# Side-chain swaps in an antibody Fv against ThiS

The target is the thiamine biosynthesis protein ThiS from Bifidobacterium.

Target sequence: MIVNGQRETLEAPISVTELIEERGLRPERVAVELNGDIVPRNKRSEVMLHDGDTVEIVTFVQGG

Starting Fv, numbered sequentially along each chain: VH: QVQLVQSGAEVKKPGASVKVSCKASGYPIAYGPINWMRQAPGQGLEWMGWIDESKGETKYADKFQGRVTFTLDTSISTAYMELSRLRSDDTAVYYCARFGVFTKAFLYWGQGTLVTVSS VL: DVVMTQSPLSLPVTLGQPASISCRSSQSLLDSNGNTLLHWYLQKPGQSPQLLIYKASNRYSGVPDRFSGSGSGTDFTLKISRVEAEDVGVYYCMQNVQTPYTFGQGTKLEIK

The predicted pose of the binder on its target:
């Protein structure tokens, strides 16, 4: 899996919500793109990330 | 956020069974194993086993083999632990927990369910 | 089974002083990927355990930098550089390199 341009090995699928939480990020302060598509905040718990996915996480200083 | 919310406290008589629920949010419950632990009053933590629906697998610690059953209901995002033929030394707080994918540690814990077995 | 042995089991500490907890495993906790699967938890009074240190030495997000973990192979240490009142509780080491997953007996930290 590539996150913000850096390769990270993903040994098991992880939800977008889990990724945000394991990175210590505040969910209301980020936007997430999966393979070029915005992941709506209300879908983050259903959307699973797999090895080979490309994820962009953008942090908002001003809250979004 | 990832959450595990367990059912409320139970009082049982010896010989009965108990079924503790663990409702997950923040991920589909079928992904990754749900582990069960218990803690007798004033004692340490003891691993009971796990259920991994994604692999169709369960693992029970030998001490509980034949008395414990783990199940999942993915339609309501809930895992269950059922312990049968209860005895007084089964009095404990029962926890569900899940590994973090990167940490590989028990990162997400339920709040615990007190099961009291008394005659 | 991997036996996890903690010492001390009771640890009274004066506020602001350092504390050190030892954990010894009966066999190596190194997995096939090079991870050392030794983790530290704090169980505060009346709460579920919470993760402090994962893979021997990594602080989990939000854990104060006064906590540090070290060790390799079979001998591990958790250190608190300056104990605060909020650090009261029972500390557990745990291994998940193989089933059954096992915990140390716990170290009860108290302010004296």
């Amino acid at each position: 899996m590539i996150v913000n341009g850096q390769r990270e090995t993903l040994e098991a699928p992880i939800s977008v919500t889990e990724l945000i939480e394991e990175r210590g990020l505040r969910p209301e302060r980020v936007a997430v793109e999966l393979n070029g598509d915005i992941v709506p905040r209300n879908k983050r718990s259903e959307v699973m990330l797999h090895d080979g996915d490309t994820v962009e996480i953008v942090t908002f200083v001003q809250g979004g | 956020q990832v959450q595990l919310v367990q059912s409320g406290a139970e009082v049982k008589k010896p010989g009965a069974s108990v079924k503790v629920s663990c409702k997950a949010s923040g991920y589909p419950i079928a992904y990754g194993p749900i582990n069960w632990m218990r803690q007798a009053p004033g004692q340490g933590l003891e691993w009971m086993g796990w259920i991994d629906e994604s692999k169709g697998e369960t693992k029970y610690a030998d001490k509980f083999q034949g008395r414990v059953t783990f199940t999942l209901d993915t339609s309501i995002s809930t895992a269950y632990m059922e312990l049968s033929r209860l005895r007084s030394d089964d009095t404990a707080v029962y926890y569900c927990a899940r590994f973090g994918v990167f940490t590989k540690a028990f990162l997400y814990w339920g709040q615990g369910t007190l099961v009291t077995v008394s005659s | 089974d991997v036996v996890m042995t903690q010492s001390p089991l009771s640890l009274p500490v004066t506020l602001g002083q350092p504390a050190s907890i030892s954990c010894r495993s009966s066999q190596s906790l190194l997995d096939s990927n090079g991870n050392t699967l030794l983790h530290w938890y704090l169980q505060k009074p009346g709460q579920s355990p919470q993760l402090l240190i994962y893979k021997a030495s990594n602080r989990y997000s939000g854990v104060p930098d006064r906590f540090s973990g070290s060790g390799s192979g079979t001998d591990f240490t958790l250190k608190i550089s300056r104990v605060e009142a909020e650090d009261v509780g029972v500390y557990y080491c745990m291994q998940n390199v193989q089933t059954p997953y096992t915990f140390g007996q716990g170290t009860k930290l108290e302010i004296k």

All structures and binding changes described here are computed predictions, not measurements.

## Round 1: H:I34→L

Swapping isoleucine for leucine at H:34, in CDR-H1, gives a higher predicted affinity than the starting design. (H: and L: mark the antibody's heavy and light chains, and target residues carry no prefix.)

Neither side chain makes steady contact with the target, so the contacts do not explain the gain. The two are the same size but branch at different carbons, and leucine may fit better beneath the binding loops. The variant becomes the current lead.

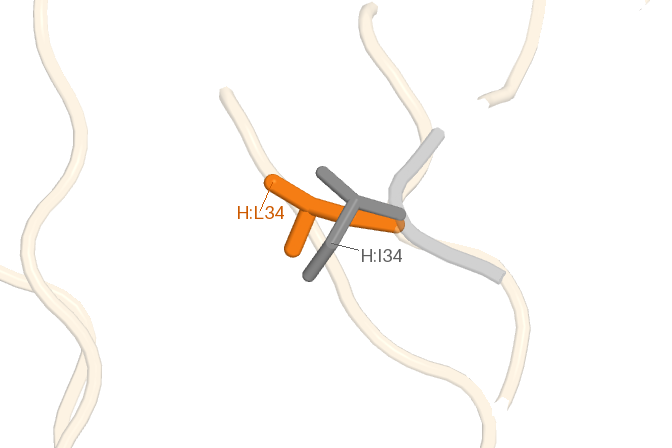
Close-up of H:I34→L, with the old side chain in gray and the new one in orange; target residues are blue in these views, but none is near enough to be drawn here. Throughout, dashed lines are the polar contacts of just the one model drawn; the discussion ignores those that don't recur across predictions.

## Round 2: H:Y108→T

With threonine in place of tyrosine at the end of CDR-H3, predicted affinity is far lower.

In the current lead, H:Y108 rests against E21 on a target helix. An aromatic ring offers a broad face to the methylene groups of a glutamate, and threonine is probably too short to do the same. The variant cannot be placed reliably on the target, so its own contacts are unknown. Tyrosine stays.

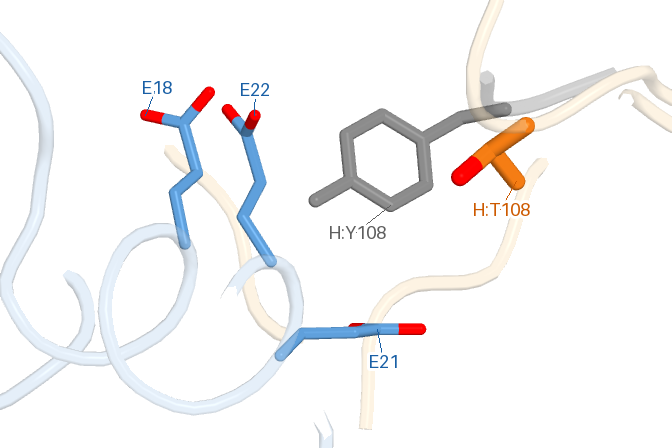
H:Y108→T laid onto the earlier design's pose, with target residues E18, E21 and E22.

## Round 3: H:F102→L

This round puts leucine at H:102 in CDR-H3, and predicted affinity falls sharply.

The phenylalanine lies against the target's L10, I14, L19 and E22, while its backbone forms a hydrogen bond with E22. Leucine is also hydrophobic, but it is smaller and lacks the flat ring, and no trustworthy arrangement of the complex emerges with it. In this particular antibody background, the loop may depend on the ring to settle onto that largely nonpolar patch. The swap is dropped.

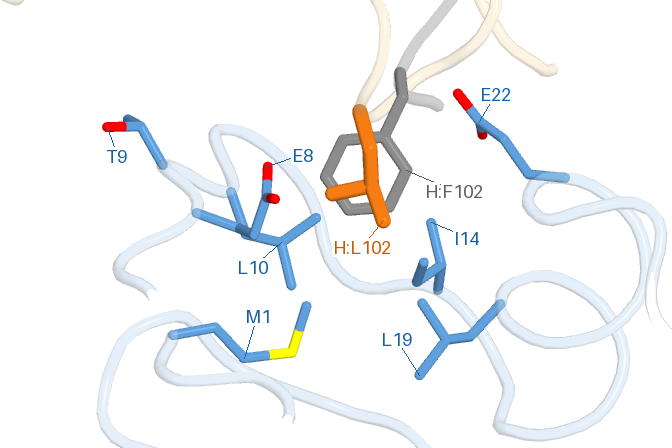
Close-up of H:F102→L with target residues including L10, I14, L19 and E22.

## Round 4: H:T103→I

Changing the next CDR-H3 residue from threonine to isoleucine leaves predicted affinity about the same.

The backbone hydrogen bond from H:103 to E22 survives, and the new side chain also leans on that glutamate. Nearby, H:F102 reaches the target's M1 but gives up its packing against E22, and L:Y60 loses its hydrogen bond to the backbone of E21. The gains and losses plausibly cancel, which shows why a new contact has to be weighed against the whole interface. The current lead keeps threonine.

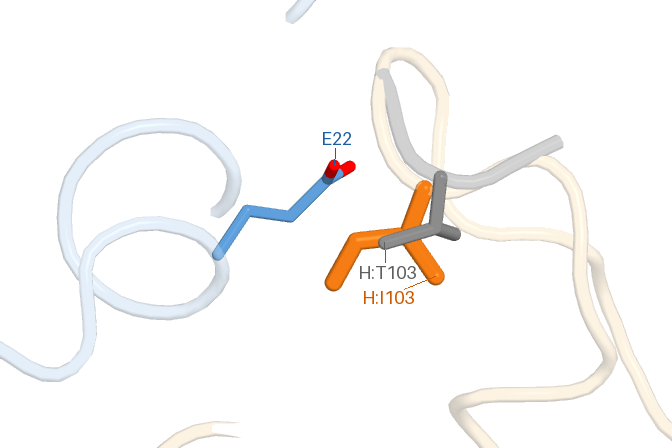
Close-up of H:T103→I beside target residue E22.

## Round 5: H:Y27→T/L:N35→H

Threonine at H:27 in CDR-H1, paired with histidine at L:35 in CDR-L1, makes predicted affinity much lower.

H:Y27 lies against E18 on the target helix. Threonine still touches E18 and even adds a hydrogen bond to it, while L:35 has no steady target contact before or after. The contacts alone therefore do not account for the drop. A hydrogen bond that competes with water may be poor compensation for an aromatic ring, or histidine may disturb the light-chain loop. The two effects cannot be separated, and neither swap is kept.

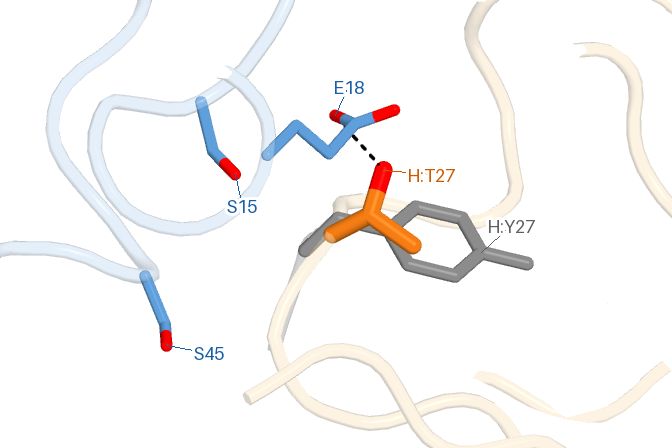
Close-up of H:Y27→T with target residues S15, E18 and S45.

## Round 6: H:P28→Y

When tyrosine replaces the proline in CDR-H1, predicted affinity is far below that of the current lead.

H:P28 sits against M48 in a target loop, a compact nonpolar pairing. Proline also restricts its own backbone, so tyrosine could both loosen CDR-H1 and crowd the contact. This remains an inference, because the model finds no dependable position for the variant. Proline is retained.

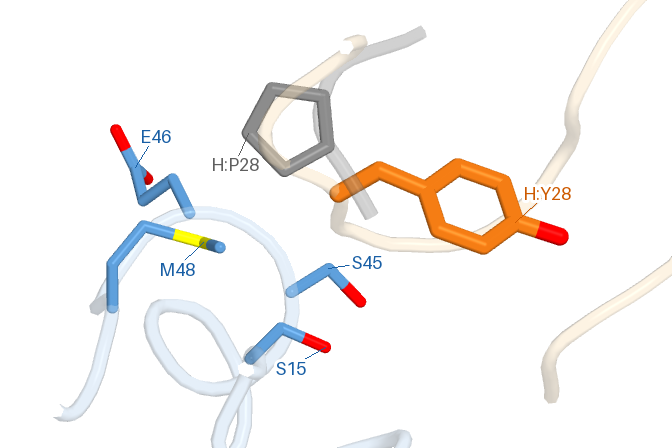
H:P28→Y laid onto the earlier design's pose, with target residues S15, S45, E46 and M48.

## Round 7: H:G100→H

Introducing histidine at H:100 in CDR-H3 lowers predicted affinity by a wide margin.

The glycine only grazes E22, and the histidine variant's placement is too uncertain to read contacts from. Glycine fits tight spaces and allows backbone angles that other residues resist. Its value here may lie in letting the following residues bring their backbone close to E22. The current lead is unchanged.

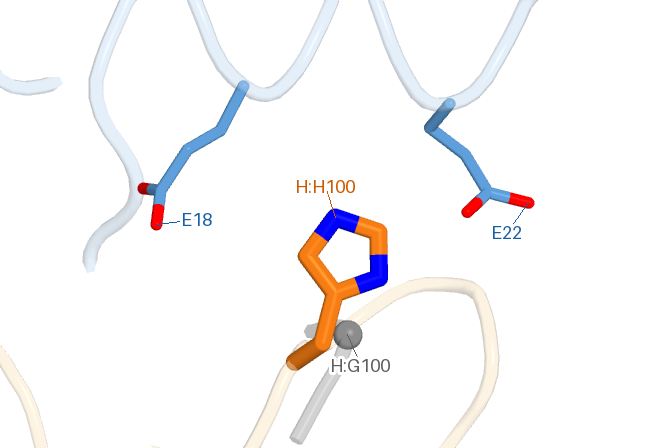
Close-up of H:G100→H with target residues E18 and E22.

## Round 8: H:F99→L/H:T103→I

Isoleucine at H:103 returns, now with leucine at H:99 in the same loop, and predicted affinity is higher.

H:99 has no steady target contact as either phenylalanine or leucine. As in round 4, H:I103 keeps the backbone hydrogen bond to E22 and adds packing against it, while H:F102 gains M1 and stops packing against E22. This time H:L107 also loses its contact with E22.

Since H:T103→I alone makes little difference to the same lead, the comparison points to H:F99→L, acting by itself or together with the isoleucine. The contacts offer no clear cause, though leucine may help CDR-H3 sit more favorably. Both swaps are carried forward in the new current lead.

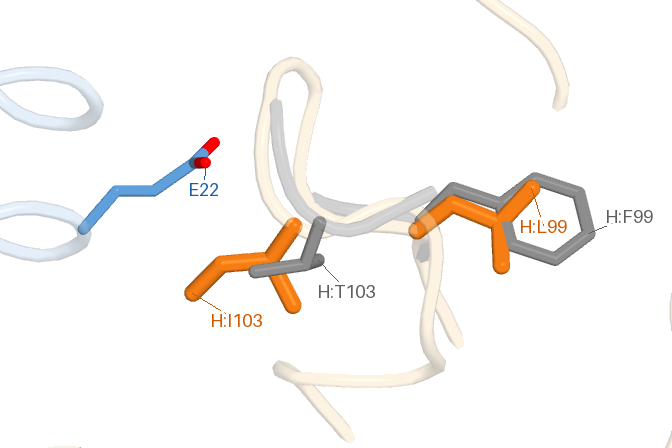
Close-up of H:F99→L/H:T103→I with target residue E22.

## Round 9: H:V101→A/H:F102→W

Shrinking H:101 to alanine while enlarging H:102 to tryptophan results in lower predicted affinity.

Alanine preserves valine's contact with I14 and its backbone hydrogen bond to E22. Tryptophan keeps the phenylalanine's contacts with M1, L10, I14 and L19 and its backbone bond to E22, and it adds packing against E22 and a hydrogen bond to the backbone of T9. H:L107 regains E22, but L:N33 loses its hydrogen bond to E11.

Added contacts need not mean a better fit. The lost light-chain bond, a thinner cover over I14 or strain from the larger ring could each outweigh them, and neither swap is tested alone. Both are set aside.

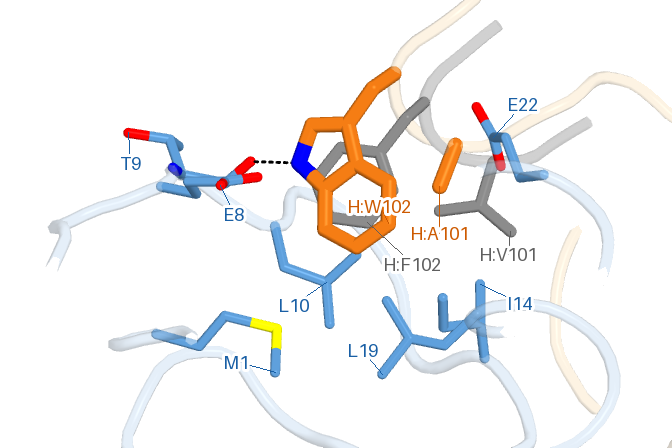
Close-up of H:V101→A/H:F102→W with target residues including M1, T9, L10, I14, L19 and E22.

## Round 10: H:A30→K/H:F102→L

With lysine at H:30 in CDR-H1 and leucine again at H:102, predicted affinity is essentially unchanged.

Neither alanine nor lysine at H:30 engages the target steadily. H:L102 holds on to I14 and the backbone hydrogen bond to E22, but no longer reaches M1, L10 or L19.

The same leucine is very costly in round 3, so the need for a ring appears to depend on context. The swaps from round 8 may make the loop more tolerant, or lysine's positive charge may compensate through longer-range attraction to this acidic target. The round cannot distinguish these possibilities, and the current lead stays as it is.

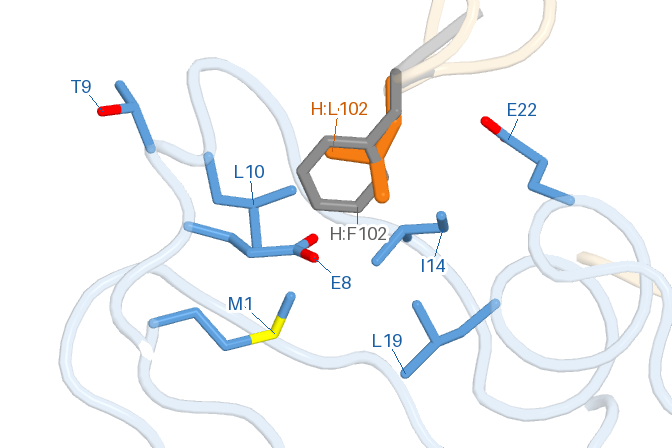
Close-up of H:F102→L with target residues including M1, L10, I14, L19 and E22.

## Round 11: H:V101→D/H:I103→K

Aspartate at H:101 and lysine at H:103 together send predicted affinity far lower.

In the current lead, H:V101 touches I14, H:I103 touches E22, and both bond to E22 through their backbone. The charged variant has no reliable modelled placement. Aspartate would sit beside a hydrophobic residue and near the negative E18 and E22, which is probably unfavorable. Lysine might seem a natural partner for E22, but any benefit it brings does not rescue the pair. Neither swap is adopted.

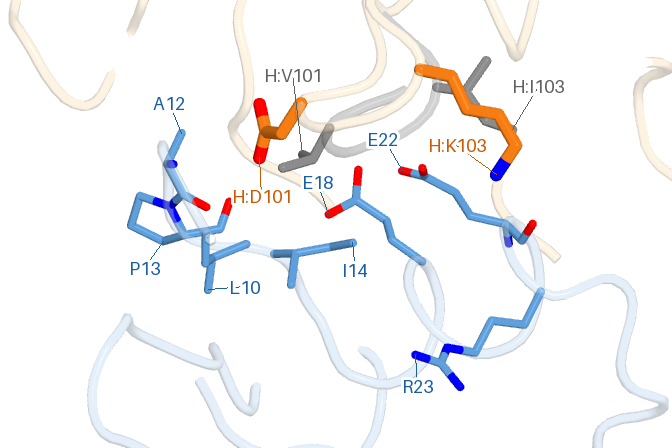
H:V101→D/H:I103→K laid onto the earlier design's pose, with target residues including I14, E18, E22 and R23.

## Round 12: H:L99→S/H:I103→T

Here H:99 becomes serine and H:103 reverts to threonine, and predicted affinity drops steeply.

The reversion removes the isoleucine that rests on E22, while H:L99 has no steady target contact to lose. How the variant would sit on the target is unclear. Threonine and isoleucine perform alike in round 4, so suspicion falls on the small, polar serine, which may deprive the loop of hydrophobic support. Serine is not tested alone, however. The current lead keeps H:L99 and H:I103.

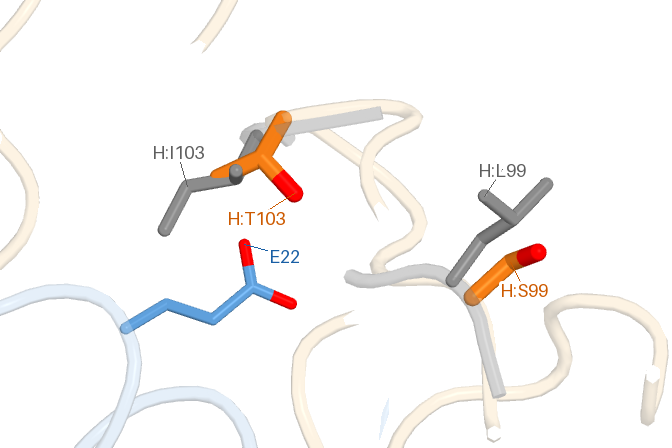
H:L99→S/H:I103→T laid onto the earlier design's pose, with target residue E22.

## Round 13: H:G26→Y

Tyrosine in place of glycine at the start of CDR-H1 yields a much lower predicted affinity.

H:G26 forms a backbone hydrogen bond with S15 in a target loop. Tyrosine has the same backbone groups, but its bulk and narrower range of backbone angles may prevent the same approach. The prediction does not settle on a convincing complex, and glycine stays.

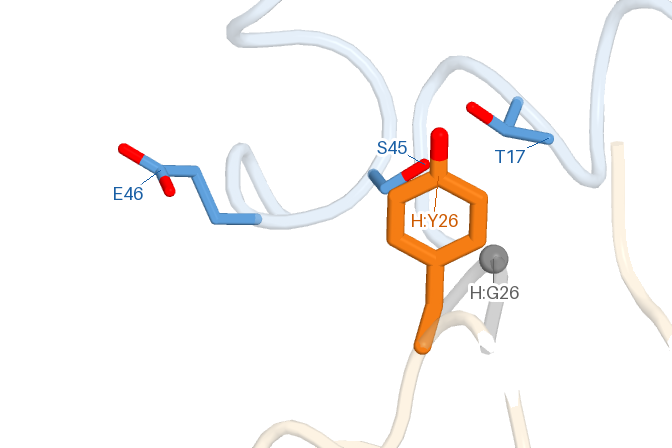
H:G26→Y laid onto the earlier design's pose, with target residues T17, S45 and E46.

## Round 14: H:R98→H

When the arginine at the base of CDR-H3 becomes histidine, predicted affinity is again far lower.

H:R98 forms a salt bridge with E18 on the target helix. Histidine is shorter and mostly uncharged at neutral pH, so it probably supplies neither the reach nor the charge for that pairing. Its actual contacts cannot be assigned with confidence. The swap is discarded.

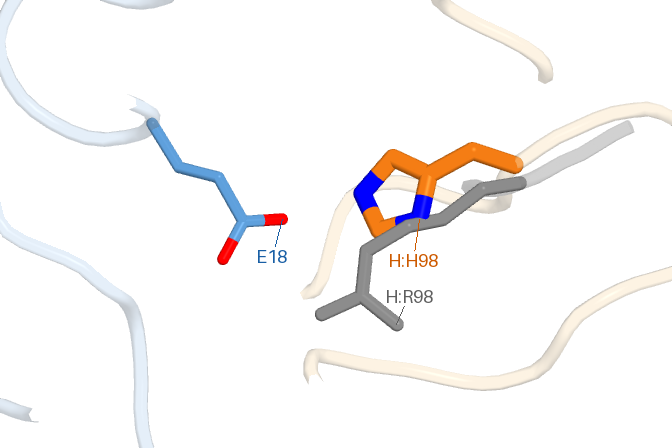
H:R98→H laid onto the earlier design's pose, with target residue E18.

## Round 15: H:I103→W

Enlarging H:103 to tryptophan brings a large fall in predicted affinity.

Isoleucine lies against E22 and bonds to it through the backbone, whereas the tryptophan variant has no well-defined position on the target. Threonine and isoleucine, which both support that bond, are compact and branch close to the backbone. A bulky indole ring may keep the loop from approaching the helix. Isoleucine remains.

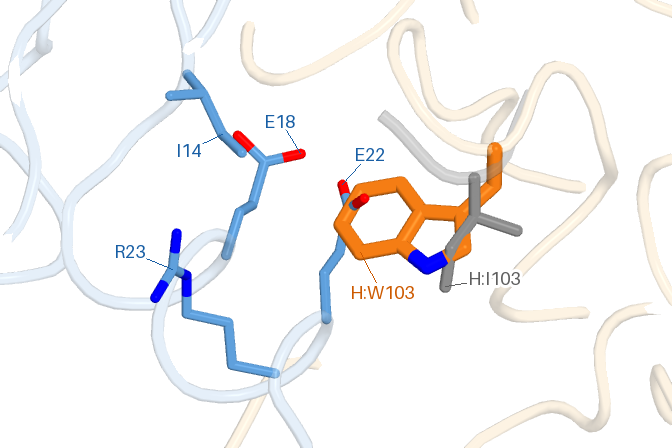
H:I103→W laid onto the earlier design's pose, with target residues I14, E18, E22 and R23.

## The resulting design

The best design overall is the lead from round 8, carrying H:I34→L/H:F99→L/H:T103→I. Its predicted affinity is far higher than that of the starting Fv, and its interface is modelled with moderate confidence.

Final sequence: VH: QVQLVQSGAEVKKPGASVKVSCKASGYPIAYGPLNWMRQAPGQGLEWMGWIDESKGETKYADKFQGRVTFTLDTSISTAYMELSRLRSDDTAVYYCARLGVFIKAFLYWGQGTLVTVSS VL: DVVMTQSPLSLPVTLGQPASISCRSSQSLLDSNGNTLLHWYLQKPGQSPQLLIYKASNRYSGVPDRFSGSGSGTDFTLKISRVEAEDVGVYYCMQNVQTPYTFGQGTKLEIK

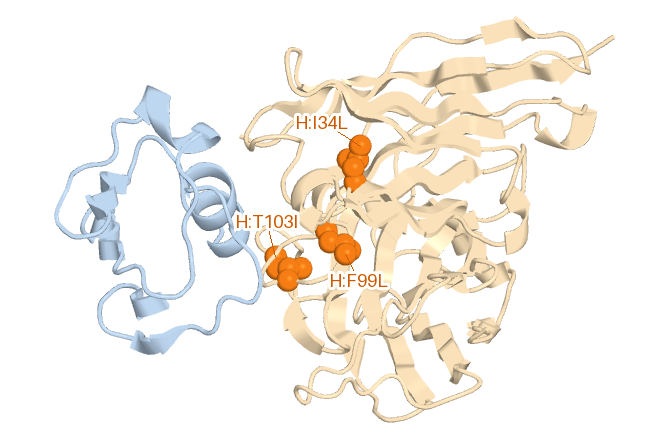
The whole final complex, with the target in pale blue, the binder in pale orange and the side chains that differ from the start as orange spheres.

## What ThiS wants from a binder

The predictions favor a binder that engages the acidic helix bearing E18, E21 and E22 while covering the nonpolar patch beside it. At E18, they favor the long, positive H:R98, with H:Y27 alongside. E21 takes the aromatic ring of H:Y108, plus hydrogen bonds involving H:V2 and L:Y60. E22 is held by the backbone of H:101 to H:103, so loop shape appears to matter as much as side-chain chemistry, and a compact, branched residue suits H:103.

On the nonpolar patch, the favored design puts H:V101 against I14 and H:F102 across M1, L10, I14 and L19, although leucine at H:102 is tolerated in one combination. H:P28 and H:Y31 cover M48, with H:Y31 also reaching P13. E11 pairs with the positive H:K104 and the polar L:N33, neither of which is varied here.

Behind the interface, the predictions favor leucine at H:34 and, alongside H:I103, at H:99, even though neither leucine steadily touches the target. They favor keeping glycine at H:26 and H:100. They argue against large rings at those positions or at H:28 and H:103, and against shortening H:R98 or H:Y108. On the weaker evidence of paired swaps, they also discourage charges at H:101 and H:103, alanine at H:101 with tryptophan at H:102, and small polar residues at H:27 or H:99.